# Fitting a nanobody to a lipoate–protein ligase

The site on this lipoate–protein ligase, from an archaeon of the TACK group, posed a problem of mixed chemistry. Aromatic and aliphatic side chains on its strands lay among charged residues and glycine-containing loops, so a binder had to cover nonpolar surface while accommodating polar groups. Nothing described here was made or assayed: all structures and binding effects are computed predictions.

The target sequence, possibly one domain of the enzyme: MRRTSMGKTLKVEMTMNVSEGRIVNVTISGDFFAYPSETLEELELEIRGKTVEEALKIIDDYEGRVKLVGASLQDVKQLIQQAGREKPDRKSPA

The starting nanobody: EVQLQESGGGLVQAGGSLRLSCAASGSLSSYDFIGWYRQAPGKQREVVAVIFPGDIIKYVDSVKGRFTISRDNAKNTVYLQMNSLKPEDTAVYYCNVENLSNSGANEWGKGTLVTVSS

Modelled complex:
């Protein structure tokens, strides 16, 4: 599990298949709202199995499809990119 | 493009209540999101409560059950009723109106200071 955050506003939790360099799971949370709310969950599902680079392009496609209030999709991209560079945490995924 | 002006801020003891008002210079019906944000000294501005399309209302967890957002369309005014105030609620409170499109209108008020003493 890899975790990146911007205070309480935004947190990304991500697991990766290291041998393939691909995202296994991602959760985007924090003190923000998504509109429509289900579209953020769709984004999380769509980036499963993708490289970090592919995930960033997918997030760009979601601009205009989902609005984050209190956070931004650009911040989400930054946190995912950072998570792709960090060592895994010692704890198991929840 | 509307102009927004907040009022109702002030000094209050913990456990007290305040009602903030945000008067708009024109109709609020042309905006998708109508909300309140706050910024404490040295911190980033954070969302507090938002009215979404379809009059769906959401609050951040730290204010649920204590704060109520509402609006009066006849007066082009948005309210934030703040009950059971805590020192952690001390901030400048801003109202905001915004549209869904990435090039849509996004308007902020000048802010009203709320100070909650222990």
């Amino acid at each position: 599990m890899r975790r990146t955050s911007m205070g309480k506003t935004l947190k990304v939790e991500m697991t990766m298949n290291v041998s393939e360099g691909r995202i296994v799971n991602v959760t985007i949370s924090g003190d923000f709202f998504a509109y429509p709310s289900e579209t953020l969950e769709e984004l999380e599902l769509e980036i499963r199995g993708k490289t970090v680079e592919e995930a960033l392009k997918i997030i760009d496609d979601y601009e205009g499809r989902v609005k984050l209030v209190g956070a931004s999709l650009q911040d989400v991209k930054q946190l995912i990119q950072q998570a792709g560079r960090e060592k895994p945490d010692r704890k198991s995924p929840a | 493009e509307v102009q927004l002006q907040e009022s109702g801020g002030g000094l209050v003891q913990a456990g007290g209540s305040l009602r903030l008002s945000c008067a708009a210079s024109g109709s609020l019906s042309s905006y998708d999101f109508i909300g309140w944000y706050r910024q404490a000294p040295g911190k980033q501005r954070e969302v507090v409560a938002v009215i979404f399309p379809g009059d769906i209302i959401k609050y951040v967890d730290s204010v649920k059950g204590r704060f109520t957002i509402s609006r009066d369309n006849a007066k082009n005014t948005v309210y934030l009723q703040m009950n059971s105030l805590k020192p952690e609620d001390t901030a400048v409170y801003y109202c905001n109106v915004e549209n869904l499109s990435n090039s849509g209108a996004n308007e902020w008020g000048k802010g009203t200071l709320v100070t909650v003493s222990s």

Residues are numbered sequentially along each chain, not by an antibody scheme. At the start, the nanobody's Val47, Val50, Phe52 and Lys58 surrounded target Phe33. Its own Phe33, Phe52 and Pro53 met target Tyr35, while its Phe33, Glu98 and Leu100 engaged target Lys67. Each design was built on and compared with the incumbent, the best design up to that point.

## Design 1: Val50→Leu + Tyr59→Pro + Leu100→Phe

This combination scored below the starting nanobody and yielded no reliable binding pose. In CDR2, Val50 had rested on target Phe33 and Tyr59 had grazed it, while Leu100 in CDR3 had lain against target Lys67. Leucine may have crowded the interface, or proline may have distorted the backbone, but the effects could not be separated.

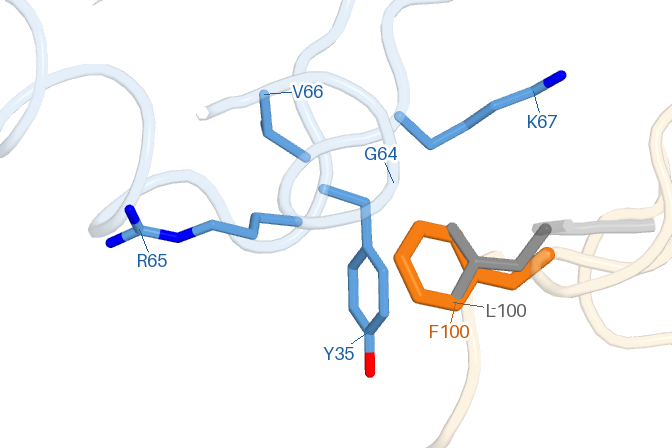
Leu100→Phe near target Tyr35 and Gly64 to Lys67, with the old side chain in gray, the new in orange and the target in blue. Dashes in these pictures mark polar contacts in a single prediction; some don't hold up in repeat predictions, and the text doesn't count them.

## Design 2: Leu100→Phe

Alone, this mutation was predicted to boost binding, and it became the incumbent. Leucine had reached only target Lys67, whereas phenylalanine also covered Tyr35, Gly64, Arg65 and Val66. The broad ring probably suited this stretch of backbone and side-chain carbon. Nanobody Phe33 also gained contact with target Val69, and Glu98 packed against Lys67. The setback in design 1 therefore pointed to its CDR2 mutations.

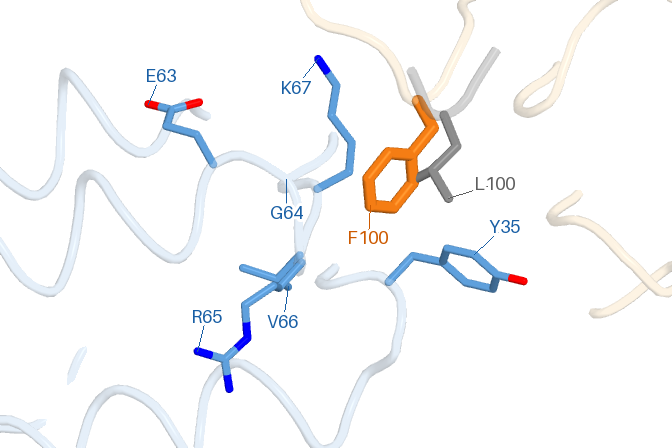
Leu100→Phe beside target Tyr35 and Glu63 to Lys67.

## Design 3: Phe33→Val + Phe100→Val + Asn102→Arg

The design ranked far worse. In CDR1, nanobody Phe33 had spanned target Tyr35, Lys67 and Val69, but valine only brushed Val69. Val100 kept just Tyr35, and Arg102 lost the hydrogen bond that asparagine had made to target Glu63. Shrinking two rings plausibly left too much surface uncovered.

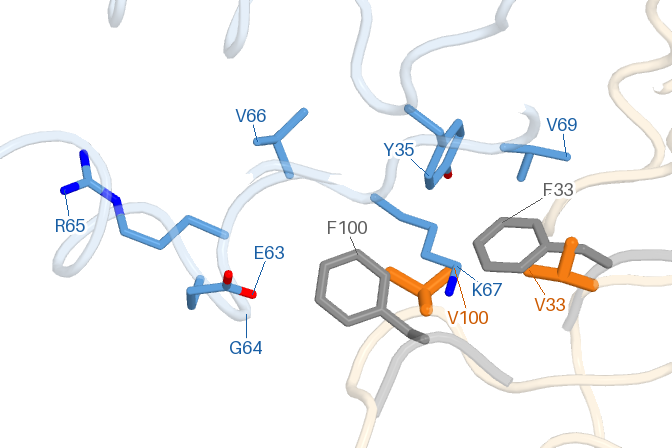
Phe100→Val and Phe33→Val near target Tyr35, Glu63 to Lys67 and Val69.

## Design 4: Val50→Leu + Lys58→Phe + Tyr59→Phe

These CDR2 mutations were expected to hurt binding greatly, and no dependable pose emerged. All three original residues had bordered target Phe33, with Val50 also touching Val69. Both designs containing Leu50 had now lost their pose, which cast suspicion on it without isolating it.

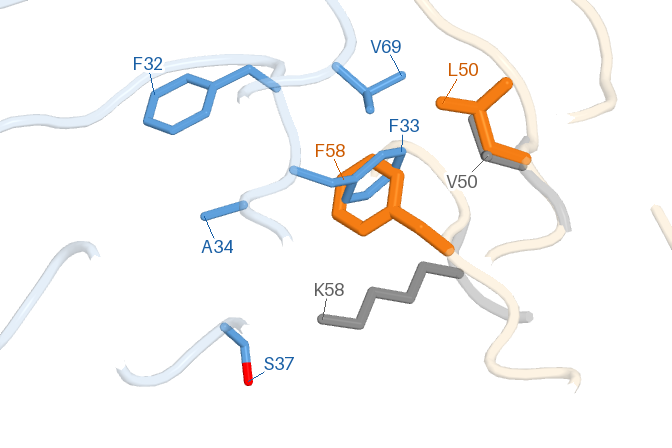
Lys58→Phe and Val50→Leu, overlaid on the earlier design's pose, near target Phe32 to Ala34, Ser37 and Val69.

## Design 5: Phe100→Ser

Serine was predicted to diminish binding sharply. Small and polar, it made no lasting contact with the patch the ring had covered. Nanobody Phe33 and Val50 also came away from target Val69, suggesting that Phe100 helped seat its neighbors.

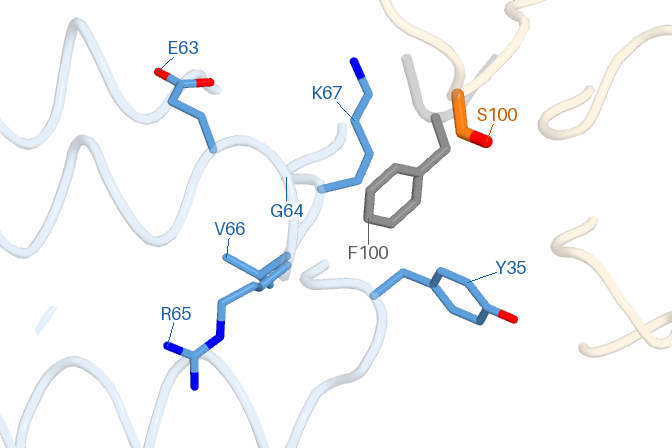
Phe100→Ser beside target Tyr35 and Glu63 to Lys67.

## Design 6: Phe52→Asp + Asn99→Asp + Phe100→Leu

The result scored below the incumbent. Asp52 kept target Tyr35 but lost target Phe33, Asp99 gave up a faint touch on Lys67, and Leu100 again reached only Lys67. Nanobody Lys58 gained a hydrogen bond to the backbone of target Ala34, and Val60 met target Asp31, apparently without making up for the losses.

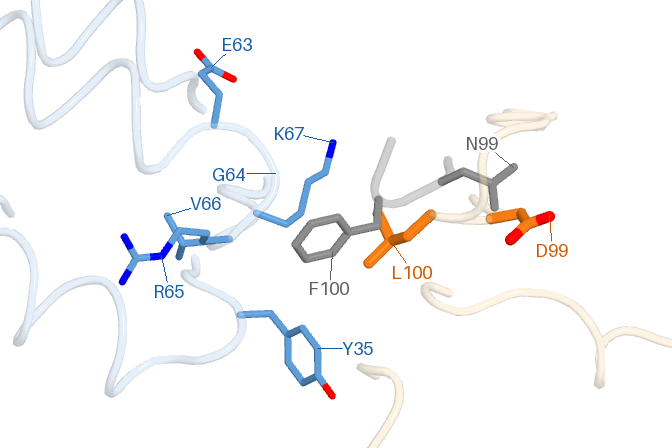
Phe100→Leu and Asn99→Asp near target Tyr35 and Glu63 to Lys67.

## Design 7: Phe52→Ile

This CDR2 mutation ranked better and was carried forward. Phenylalanine had pressed on target Phe33 and Tyr35, while isoleucine merely skimmed Tyr35, and nanobody Phe100 lost contact with target Lys67. However, framework residues Tyr37 and Val60 now reached target Gly70 and Asp31, respectively. A smaller side chain may have let the framework settle closer.

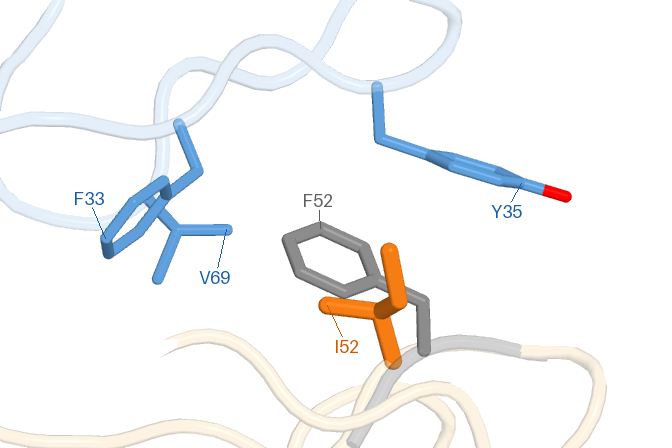
Phe52→Ile beside target Phe33, Tyr35 and Val69.

## Design 8: Asn102→Asp

The added charge was expected neither to help nor to hurt, and was not kept. In this incumbent, Asn102 of CDR3 had no persistent target contact, and aspartate found none either.

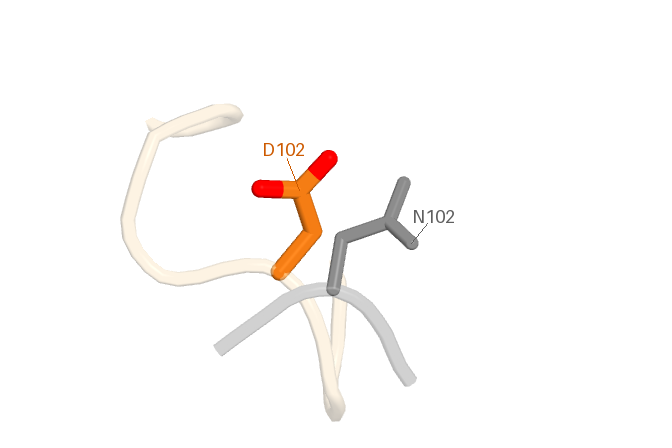
Asn102→Asp, with no target residue close enough to draw.

## Design 9: Asn99→Ser + Asn102→Asp + Ser103→Pro

Together, these CDR3 mutations were predicted to boost binding, and all three entered the incumbent. None of the positions held a steady target contact before or after, so direct interactions did not explain the gain. Nanobody Phe100 returned to target Lys67, while Glu98 lost its packing there but kept a salt bridge. Proline might have stiffened the loop, though neither it nor Ser99 was tried alone.

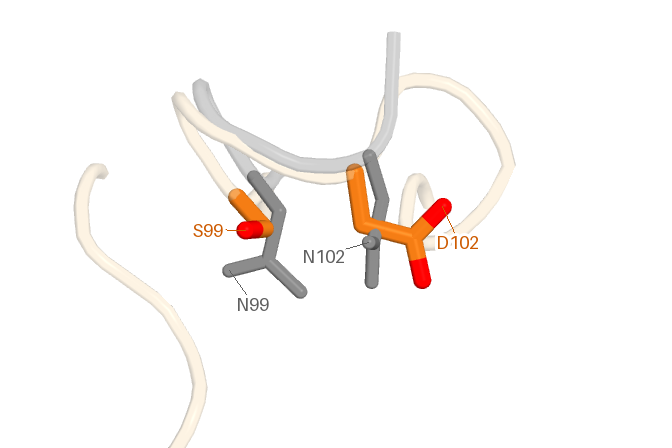
Asn102→Asp and Asn99→Ser, with no target residue near enough to be shown.

## Design 10: Phe33→Met + Glu98→Tyr + Phe100→Gln

This design scored far below the incumbent and could not be placed reliably on the target. It replaced both rings that had contacted target Tyr35 and Lys67, along with the carboxylate that had paired with that lysine. Any of these changes could have contributed.

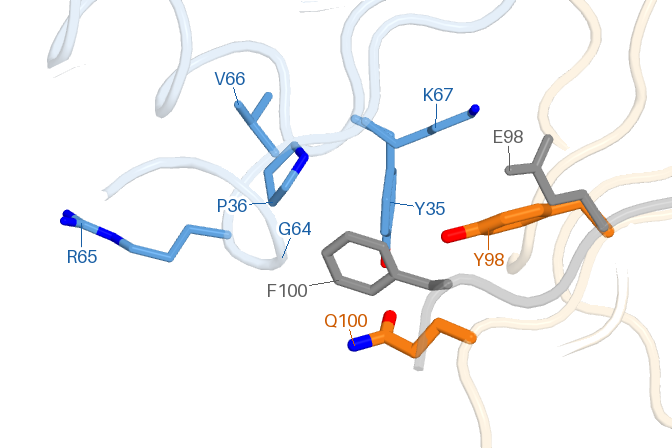
Phe100→Gln and Glu98→Tyr, overlaid on the earlier design's pose, near target Tyr35, Pro36 and Gly64 to Lys67.

## Design 11: Phe33→Tyr

One added hydroxyl was expected to hurt binding severely. Nanobody Tyr33 kept target Lys67 but lost Tyr35 and Val69. Although Ile52 now leaned on target Tyr35, Phe100 lost that residue as well as Arg65 and Val66. The hydroxyl probably fitted poorly in this nonpolar cluster and displaced both rings.

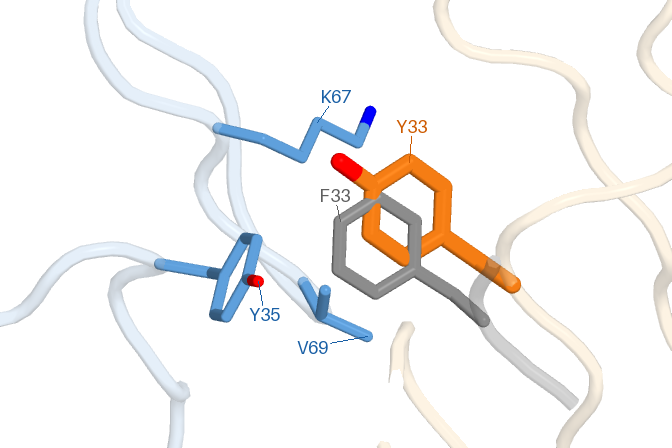
Phe33→Tyr beside target Tyr35, Lys67 and Val69.

## Design 12: Val50→Ile

Isoleucine ranked worse. It touched target Phe33 and Val69 just as valine had, but nanobody Tyr37 lost target Gly70. The extra carbon may have held the surfaces apart, consistent with the poor showing of both Leu50 designs.

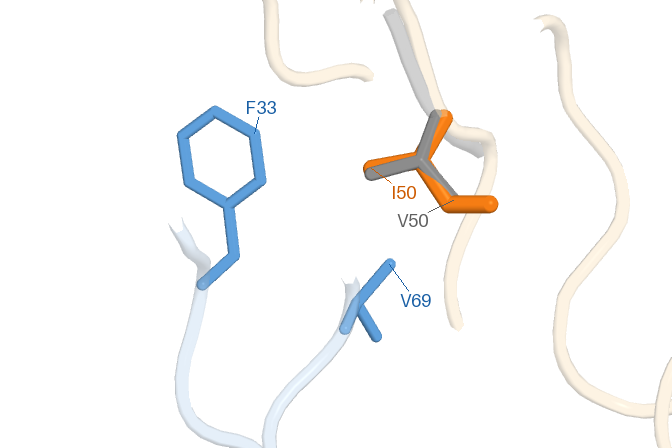
Val50→Ile beside target Phe33 and Val69.

## Design 13: Ile52→Phe + Glu98→Thr + Phe100→Ile

The trio was predicted to diminish binding greatly. Restored Phe52 contacted target Phe33, Tyr35 and Val69, but Thr98 lost the salt bridge to Lys67, and Ile100 retained only Tyr35. Extra packing in CDR2 apparently could not replace the hold that CDR3 had provided.

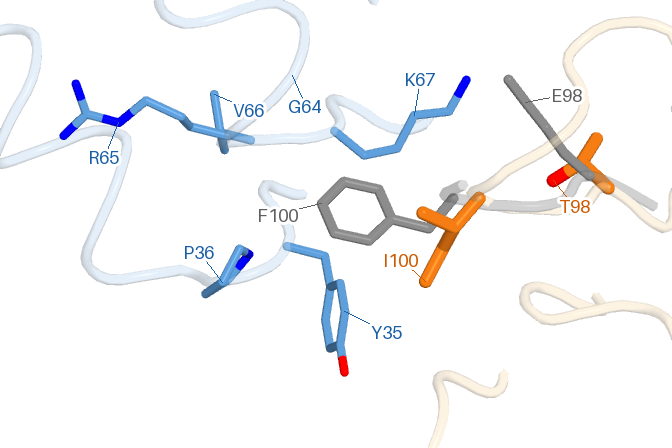
Phe100→Ile and Glu98→Thr near target Tyr35, Pro36 and Gly64 to Lys67.

## Design 14: Phe100→His

Histidine scored far below phenylalanine. Its smaller, more polar ring only grazed target Lys67 and left the rest of the patch, while nanobody Tyr37 lost target Gly70. Aromatic character alone seemed insufficient.

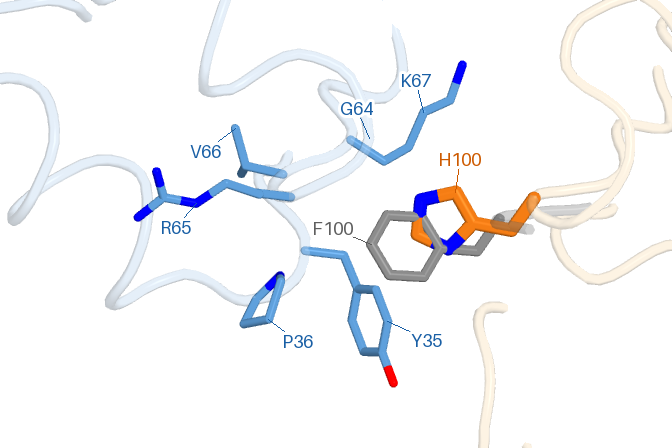
Phe100→His beside target Tyr35, Pro36 and Gly64 to Lys67.

## Design 15: Ile52→Leu

Leucine ranked about level with the incumbent, so isoleucine stayed. A glancing contact with target Tyr35 gave way to one with Val69. With so little direct packing, the exact branching probably mattered little.

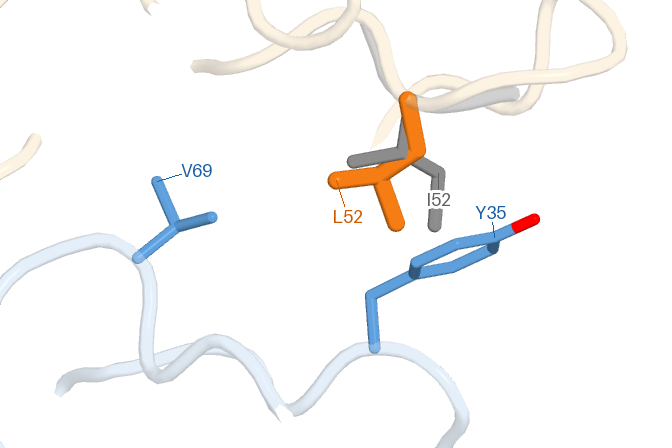
Ile52→Leu near target Tyr35 and Val69.

## Design 16: Pro53→Ile

This mutation was expected to hurt binding. Isoleucine lay against target Tyr35 as proline had, and nanobody Ile52 joined it there. The contacts did not explain the decline, but proline may have helped hold the shape of CDR2.

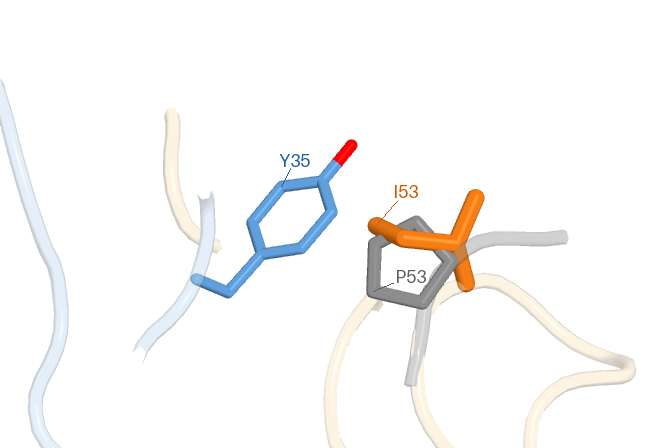
Pro53→Ile beside target Tyr35.

## Design 17: Phe100→Tyr

Tyrosine ranked worse than phenylalanine. It formed hydrogen bonds to the backbone of target Gly64 and Arg65, but its packing shrank to Lys67 alone, and nanobody Tyr37 lost target Gly70. The polar bonds apparently did not repay the lost nonpolar coverage.

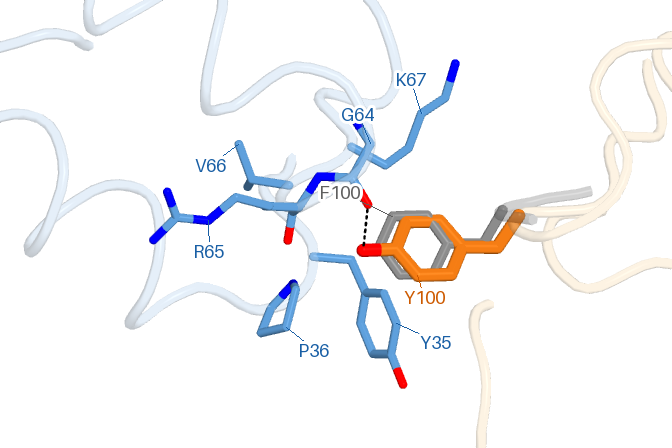
Phe100→Tyr beside target Tyr35, Pro36 and Gly64 to Lys67.

## The resulting nanobody

Design 9 was the best overall, carrying Phe52→Ile + Asn99→Ser + Leu100→Phe + Asn102→Asp + Ser103→Pro. It ranked far better than the start, and its interface was predicted with confidence.

Its sequence: EVQLQESGGGLVQAGGSLRLSCAASGSLSSYDFIGWYRQAPGKQREVVAVIIPGDIIKYVDSVKGRFTISRDNAKNTVYLQMNSLKPEDTAVYYCNVESFSDPGANEWGKGTLVTVSS

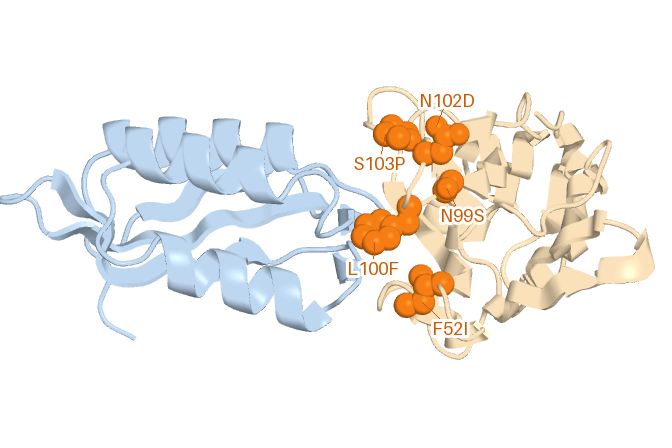
The final complex, with the target in pale blue, the nanobody in pale orange and side chains that differ from the start as orange spheres.

## What this target wants

The predictions favored phenylalanine at two nanobody positions: 100, covering target Tyr35 and Gly64 to Lys67, and 33, spanning target Tyr35, Lys67 and Val69. Tyrosine fell short at both, as did smaller or more polar residues at 100. Glu98 supplied a salt bridge to target Lys67, although it was never changed alone.

In CDR2, the predictions favored compact valine at 50, isoleucine or leucine at 52, and proline at 53. Added bulk at 50 or 52 appeared to keep the framework from the target. In the best design, nanobody Tyr37 and Val47 met target Gly70, and Val47, Lys58 and Val60 bordered target Phe33. Ser99, Asp102 and Pro103 were favored as a set, without steady contacts of their own. Overall, the models favored closely fitted nonpolar side chains and disfavored crowding them or trading their packing for polar groups.